Substitutions in a minibinder against a Bacillaceae CDI immunity protein domain-containing protein

The target was a CDI immunity protein domain-containing protein from Bacillaceae.

Target sequence: MLQIDSKEEIKEFMETFFGNMGVNKFIRVLNEFKNRTGFGMENIHILFYNDFEEWDEFRCKENEVSLIMEYPAVAEDTIGYTDFLQLYIFLVAKSKNYILKQPELLEEINELLKEVKNAFGLE

Starting binder sequence: EEEVIEARVEIVELTDDYVLLRFSVPRERRLEDGTVEERTPTRALLYETPESARRFLAKARRRFAGPGVRSTDFDEVEEALAR

Folding the sequences together gives this model.
């Protein structure tokens, strides 16, 4: 696998994963993340520590997620990592766009974000 | 160490806009002291069309076709996606 490390490459991954995601899909993602369960969008995946076996070469640490893109989304399969804080910051930023367009979702999304924050062990 | 690998798939949601699958790989590993350890890596997989989800199933069948590997519910899910 090709490994990505830069903040720009990780930002590009997040924009691709969440890009044209509708709010219903976003809510599904939050429901999985609050349980530390991985989620895949076609050939693009965000996976947690317990989504892997102990011997898996690409396994993230317990406080991280693995960011995976598979052919044909990319020419060569790609792996990156980011920690829970950075992922949570992106989730909060993305949620604001949904709430702006549909203010009636504020309570549901904020409750899910609270559950995700708790699952990530953040304060 | 000897592993028993089983790939399982379930349709969680089938809508006009997407297919949401749950894909699990229950694994058993015999440790050196003779105990059996079980793990069930699981992930949600969203595909925008039944055709895309079926392509995933074809890929997964090929990946999980080896000795000591089983694929559970793949035929049932494939049939549901073809409707």
């Amino acid at each position: 696998m090709l490994q990505i490390d830069s903040k720009e490459e990780i930002k590009e991954f997040m924009e691709t994963f969440f890009g044209n995601m509708g709010v219903n899909k976003f809510i599904r993602v939050l429901n999985e993340f609050k349980n530390r369960t991985g989620f895949g969008m076609e050939n693009i995946h965000i996976l947690f520590y317990n989504d892997f076996e102990e011997w898996d070469e690409f396994r993230c640490k317990e406080n991280e997620v693995s960011l995976i893109m598979e052919y044909p989304a990319v020419a060569e399969d790609t792996i990156g990592y980011t920690d829970f804080l950075q992922l949570y910051i992106f989730l909060v930023a993305k949620s604001k766009n949904y709430i702006l367009k549909q203010p009636e979702l504020l309570e549901e999304i904020n409750e899910l974000l609270k559950e995700v924050k708790n699952a990530f062990g953040l304060e | 160490e000897e592993e028993v690998i089983e790939a399982r798939v379930e349709i969680v949601e089938l809508t006009d806009d997407y297919v949401l699958l749950r894909f699990s790989v229950p694994r058993e590993r015999r440790l050196e002291d003779g105990t059996v350890e079980e793990r069930t890596p699981t992930r949600a997989l969203l595909y925008e069309t039944p055709e895309s989800a079926r392509r995933f199933l074809a890929k997964a069948r090929r990946r999980f076709a080896g000795p000591g590997v089983r694929s559970t519910d793949f035929d049932e899910v494939e049939e549901a996606l073809a409707r």

All structures and binding outcomes described here were computed, and none was measured.

1. The substitution E13->Q altered the binder's first strand, where the glutamate formed a salt bridge with R28 on a target helix. Its predicted effect on binding was strongly unfavorable, and the starting design remained the parent. The variant could not be placed reliably on the target. Glutamine is about the size of glutamate but uncharged, so the loss probably reflected a need for negative charge opposite target R28.

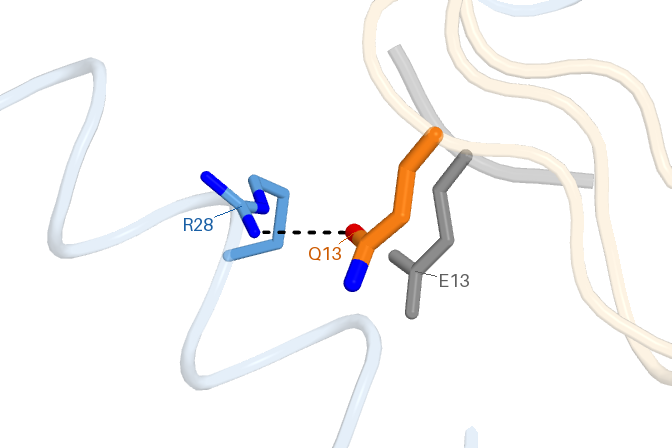
Binder E13->Q beside target R28, with the old side chain in gray, the new one in orange and the target in blue. Throughout, dashed lines are the polar contacts of just the one model drawn; the text goes by what most predictions agree on, which may be fewer bonds.

2. T42->S removed a methyl group from the binder's third strand, where threonine only grazed target T37, G38 and D51. Introduced into the parent, it improved predicted binding and was carried forward. Serine made the same marginal contacts, but binder E37 no longer lay near the like-charged target E54. Relief of that repulsion may have helped, although the local contacts offered no explanation.

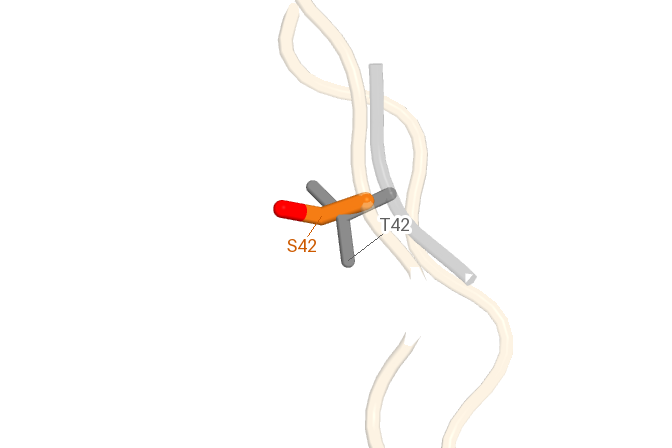
Binder T42->S, with no target residue near enough to be drawn.

3. F64->Y/P67->R changed a residue in the binder's first helix and another in a nearby loop, neither in sustained contact with the target. The computed binding outlook was positive, and this variant became the parent. Y64 hydrogen-bonded to target E53 and packed against target E53 and W55, while binder R67 and R63 also settled against that tryptophan. Tyrosine adds a hydrogen-bond donor and arginine can lie along an aromatic ring, so either substitution could have helped to engage this target loop.

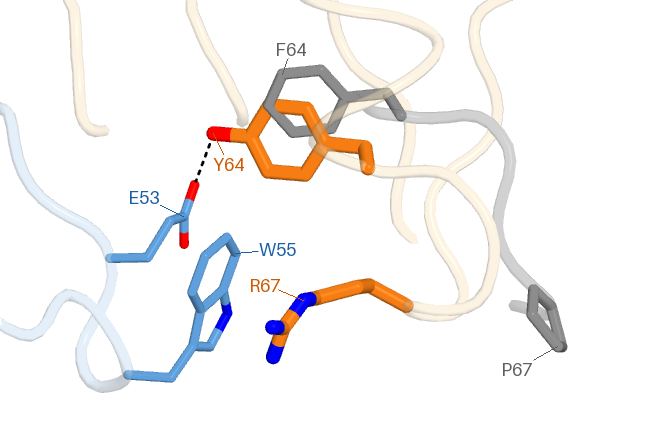
Binder F64->Y/P67->R with target E53 and W55.

4. L45->H replaced a third-strand leucine that lightly touched target G40 and H45. The variant was predicted to be a weaker binder than the parent and was set aside. The new histidine packed against target G40, M41, E42 and H45, hydrogen-bonding to target H45 and the backbone of target E42. However, binder Y64 lost its contacts with target E53, and binder R63 left target W55. The local gains may have come at the expense of the helix's hold on that loop.

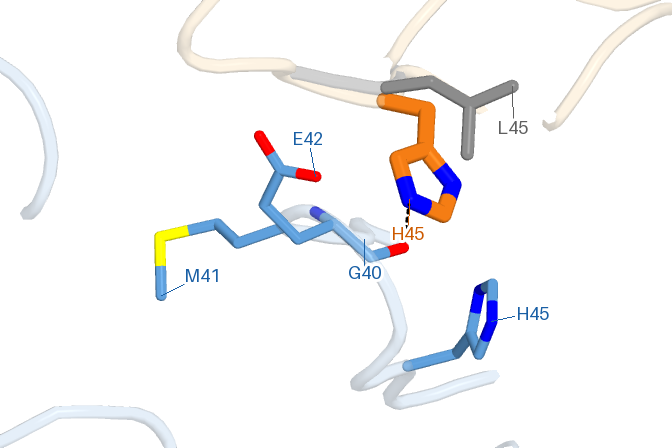
Binder L45->H with target G40, M41, E42 and H45.

5. R43->V/Y64->I replaced a third-strand arginine resting on target G38 and the helix tyrosine that engaged target E53 and W55. In the model, the pair appeared to hurt binding severely and was not kept. V43 packed against target G38 and F39, but I64 made no lasting contact, and binder R63 lost target W55. Losing the tyrosine's interactions was a plausible cause, though its effect could not be separated from removal of the arginine.

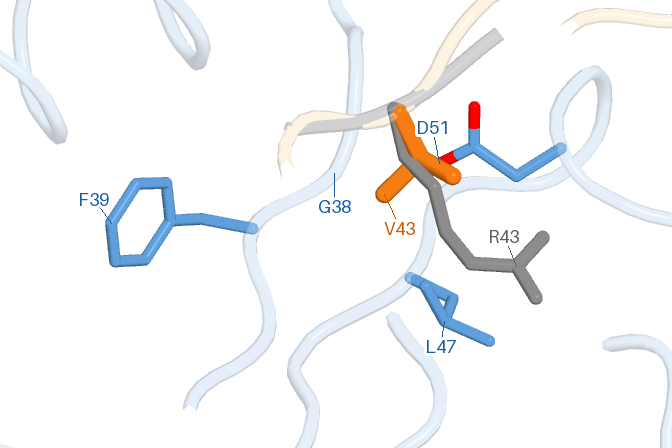
Binder R43->V with target G38, F39, L47 and D51.

6. P26->Y/R39->K/P41->N altered the binder's second and third strands. P26 had no stable target contact, R39 brushed target N50, and P41 lay against target D51. The predicted effect on binding was strongly favorable, and all three substitutions passed into the parent. N41 packed against target N50, K39 still only brushed it, and Y26 stayed out of contact. Elsewhere, binder V4 gained packing against target E53, and binder E2 met target E54 despite their like charges. Removing two prolines may have let the strands adopt a better geometry, but no substitution was tested alone.

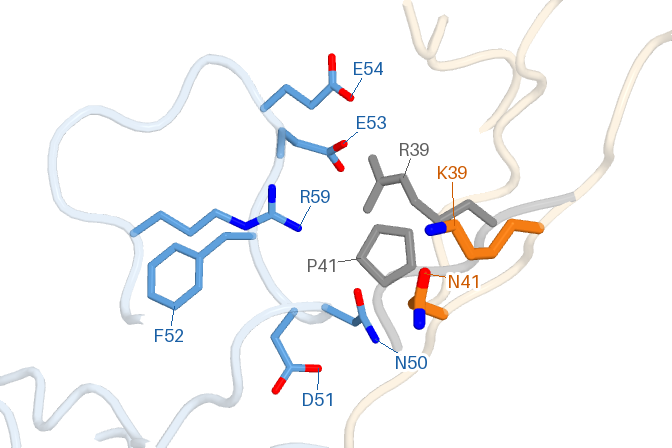
Binder P41->N and R39->K with the target segment from N50 to E54.

7. A44->K/S52->E/R63->F changed three interface residues. On the binder's third strand, A44 packed against target E32 and F39 and formed backbone hydrogen bonds with target G38 and G40. In the first helix, S52 hydrogen-bonded to target E42 and R63 formed a salt bridge with target D56. Introduced together, the substitutions were a major setback for predicted binding and were dropped. No reliable binding arrangement emerged. Crowding at position 44, a new acid facing target E42 and loss of the salt bridge could each have contributed.

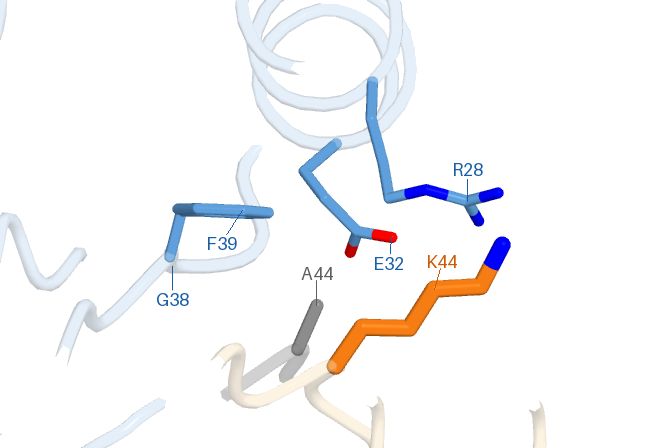
Binder A44->K, with the variant laid onto the parent's pose, beside target R28, E32, G38 and F39.

8. V4->L/A44->M/L45->P replaced the first-strand valine lying against target E53 and W55, the alanine against target E32 and F39, and the leucine grazing target G40 and H45. The computed binding outlook was negative, leaving the parent unchanged. L4 lost steady contact, M44 retained the alanine's packing and backbone bonds, and P45 only skimmed target G40. Binder R27 also lost its hydrogen bond to the backbone of target N50. Reduced contact with this part of the target, or a proline within the pairing strand, may have outweighed gains around target K25 and F39.

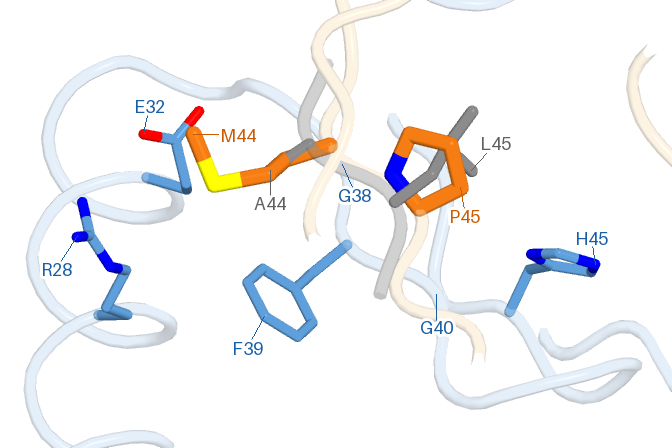
Binder A44->M/L45->P with target R28, E32, G38, F39, G40 and H45.

9. R43->E reversed the charge of a third-strand residue that packed against target G38 and D51. The variant was modelled as a much weaker binder than the parent and was discarded. E43 packed against target G38 and L47 and hydrogen-bonded to target H45, but no longer touched target D51. Binder E2 and V4 lost target E54 and E53, respectively. This acidic stretch of the target probably favored a positive residue nearby, consistent with the poor result of the variant containing R43->V.

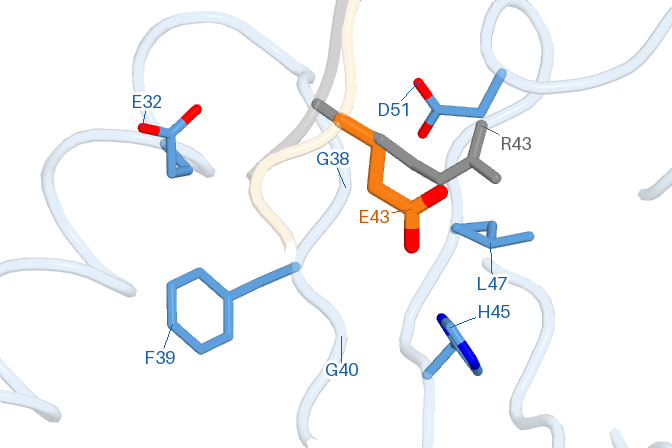
Binder R43->E with target residues including G38, H45, L47 and D51.

10. K39->R/Y47->P changed two third-strand residues, the lysine at the fringe of target N50 and the tyrosine against target E42. In the model, the pair appeared to damage binding greatly, and neither was retained. R39 hydrogen-bonded to target N50, and binder R29 gained a salt bridge with target E54. However, P47 made no stable contact, binder L46 lost its backbone bond with target E42, and binder R27 lost its bonds to the backbone of target N50 and F52. Distortion of the strand by proline was a likely cause, though it was not isolated.

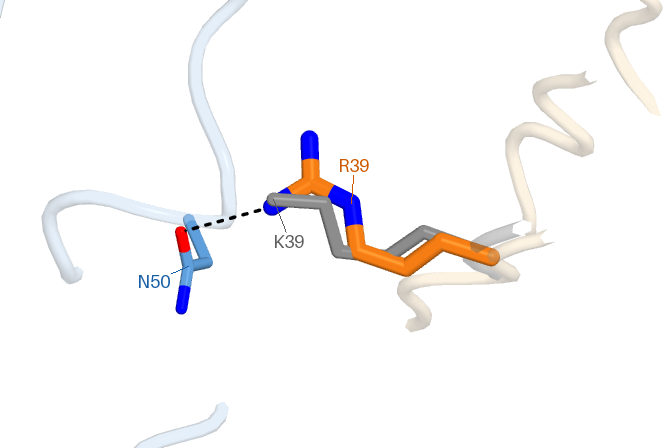
Binder K39->R with target N50.

11. E48->M replaced a binder loop glutamate that made a backbone hydrogen bond to target E42 while holding a like charge close to it. The predicted effect on binding was unfavorable, so the parent stood. M48 packed against target E42 without the hydrogen bond, and the binder shifted. Its R43 gained a salt bridge with target E53, while its E2 and V4 lost target E54 and E53. The glutamate's role in positioning the binder may have mattered more than the apparent repulsion.

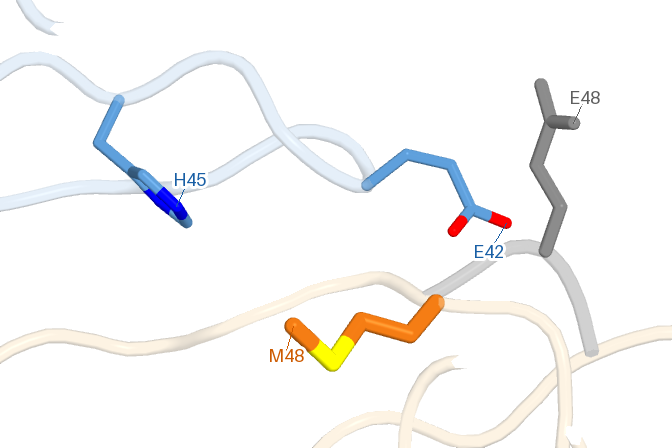
Binder E48->M, with the parent laid onto the new pose, beside target E42 and H45.

12. N41->P/A44->K/R67->K replaced the strand asparagine touching target N50, the alanine paired with target G38 and G40, and the loop arginine on target W55. Introduced into the parent, the set was a large setback for predicted binding and was not adopted. K44 formed a salt bridge with target E32 but lacked the backbone bond to target G38. P41 scarcely reached target N50, whereas K67 still lay against target W55. The added salt bridge apparently could not offset poorer strand pairing, the restored proline or both.

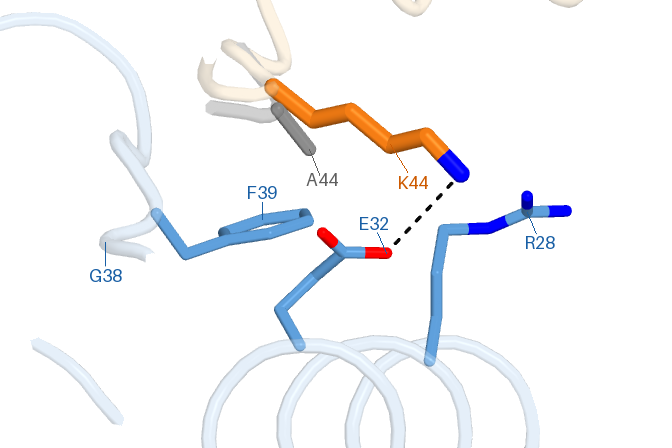
Binder A44->K with target R28, E32, G38 and F39.

13. A44->K/E48->F/R63->Y changed the same strand-pairing alanine, the loop glutamate bonded to target E42 and the helix arginine paired with target D56. The computed binding outlook was negative, and the parent was retained. The binder shifted, leaving K44 against target G38, L47 and D51 without the alanine's backbone bonds. F48 packed against target E42, Y63 touched target W55 and hydrogen-bonded to target D56, and binder S42 paired with the backbone of target N50. These contacts seemed to compensate only partly for the original pairing.

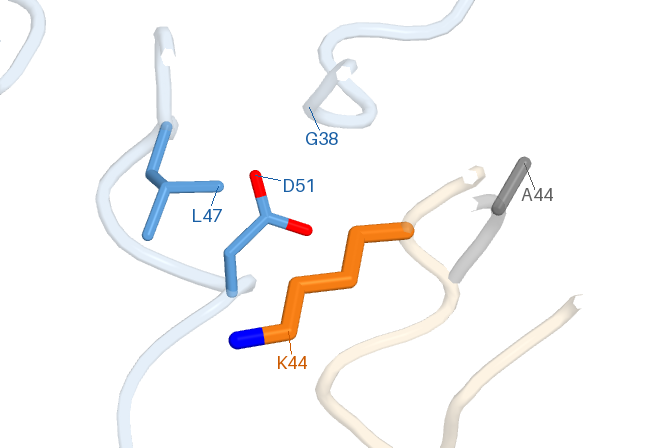
Binder A44->K, with the parent laid onto the new pose, beside target G38, L47 and D51.

14. A44->Y altered only the alanine that packed against target E32 and F39 and bonded to the backbone of target G38 and G40. The variant was predicted to bind more weakly than the parent and was not carried forward. Y44 kept that packing and also reached target R28, but the backbone bond to target G38 disappeared, as did binder R43's contact with target D51. A small side chain probably allowed the strands to pair most comfortably, in keeping with the lysine and methionine variants, although methionine had preserved both bonds.

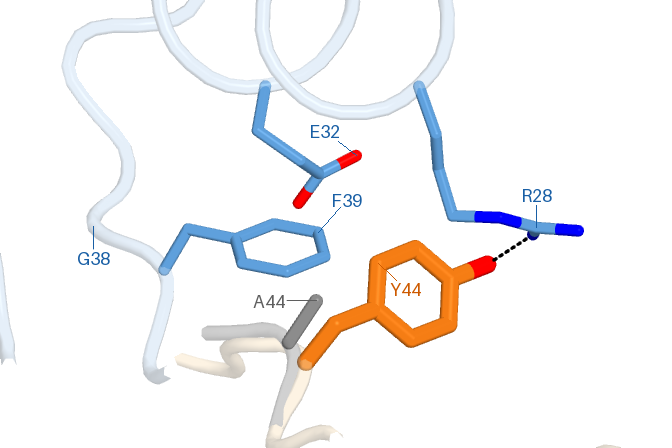
Binder A44->Y with target R28, E32, G38 and F39.

15. Y47->H replaced the third-strand tyrosine lying against target E42. In the model, it appeared to hurt binding, and tyrosine was kept. H47 still packed against target E42 and no other contact changed, so the contacts did not explain the result.

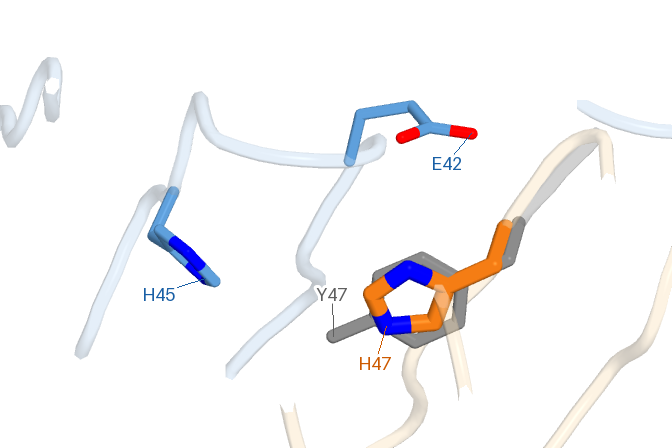
Binder Y47->H with target E42 and H45.

16. R67->L replaced the binder loop arginine resting on target W55. Its predicted effect on binding was unfavorable, and the parent was unchanged. L67 made no persistent target contact. Binder E2 and V4 lost target E54 and E53, although binder Y18 and L20 gained packing against target K25 and F39, respectively. Leucine probably lacked the reach or positive charge that had let both arginine and lysine meet the tryptophan ring.

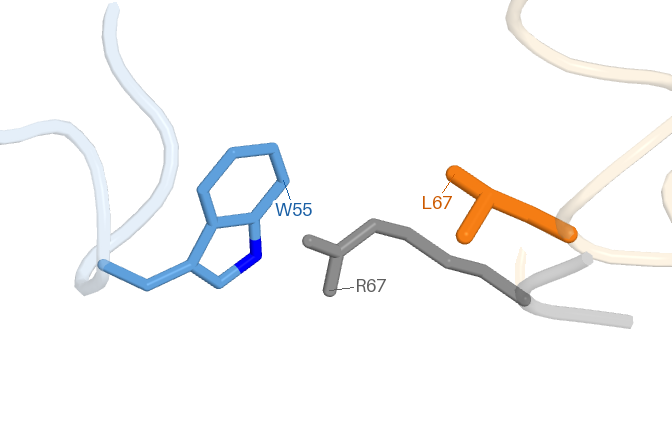
Binder R67->L with target W55.

The best design overall was variant 6, which carried P26->Y/R39->K/P41->N/T42->S/F64->Y/P67->R relative to the start. It was predicted to bind far better than the starting design, and its interface was modelled with confidence.

Final binder sequence: EEEVIEARVEIVELTDDYVLLRFSVYRERRLEDGTVEEKTNSRALLYETPESARRFLAKARRRYAGRGVRSTDFDEVEEALAR

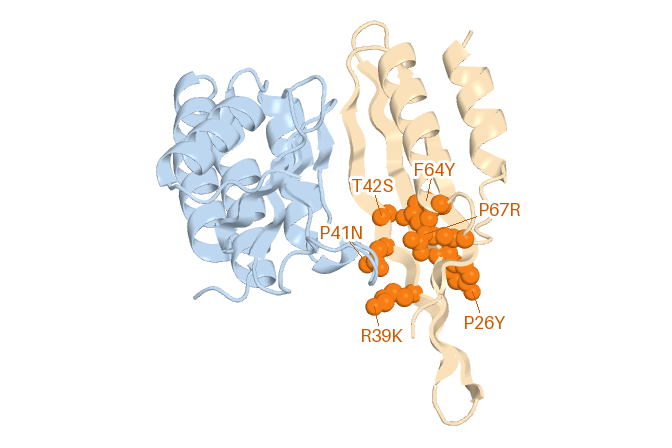
The whole final complex, with the target in pale blue, the binder in pale orange and side chains that differ from the start as orange spheres.

The predictions favored a binder whose third strand paired with the backbone of target G38, G40 and E42, using a small alanine at position 44 and a hydrophobic leucine at 46, both against target F39. Around this core, they favored binder arginine at 43, leucine at 45, tyrosine at 47 and glutamate at 48, with S52 hydrogen-bonding to target E42. A negative charge at binder position 13, opposite target R28, appeared especially important. Binder R22, R27, K59 and R63 formed salt bridges with target E32, E53, E70 and D56, respectively, although none was varied alone.

At target E53 and W55, the favored arrangement combined a compact hydrophobic residue at binder position 4, a hydrogen-bonding aromatic at 64 and a long, positive side chain at 67. Serine was preferred to threonine at binder position 42. The predictions argued against neutralizing binder E13, placing an acid at 43, adding bulk at 44 or making 48 hydrophobic. They also disfavored the strand prolines tested, though only through combined substitutions. New side-chain contacts generally did not improve predicted binding when backbone pairing or the hold on the target's acidic loop was lost.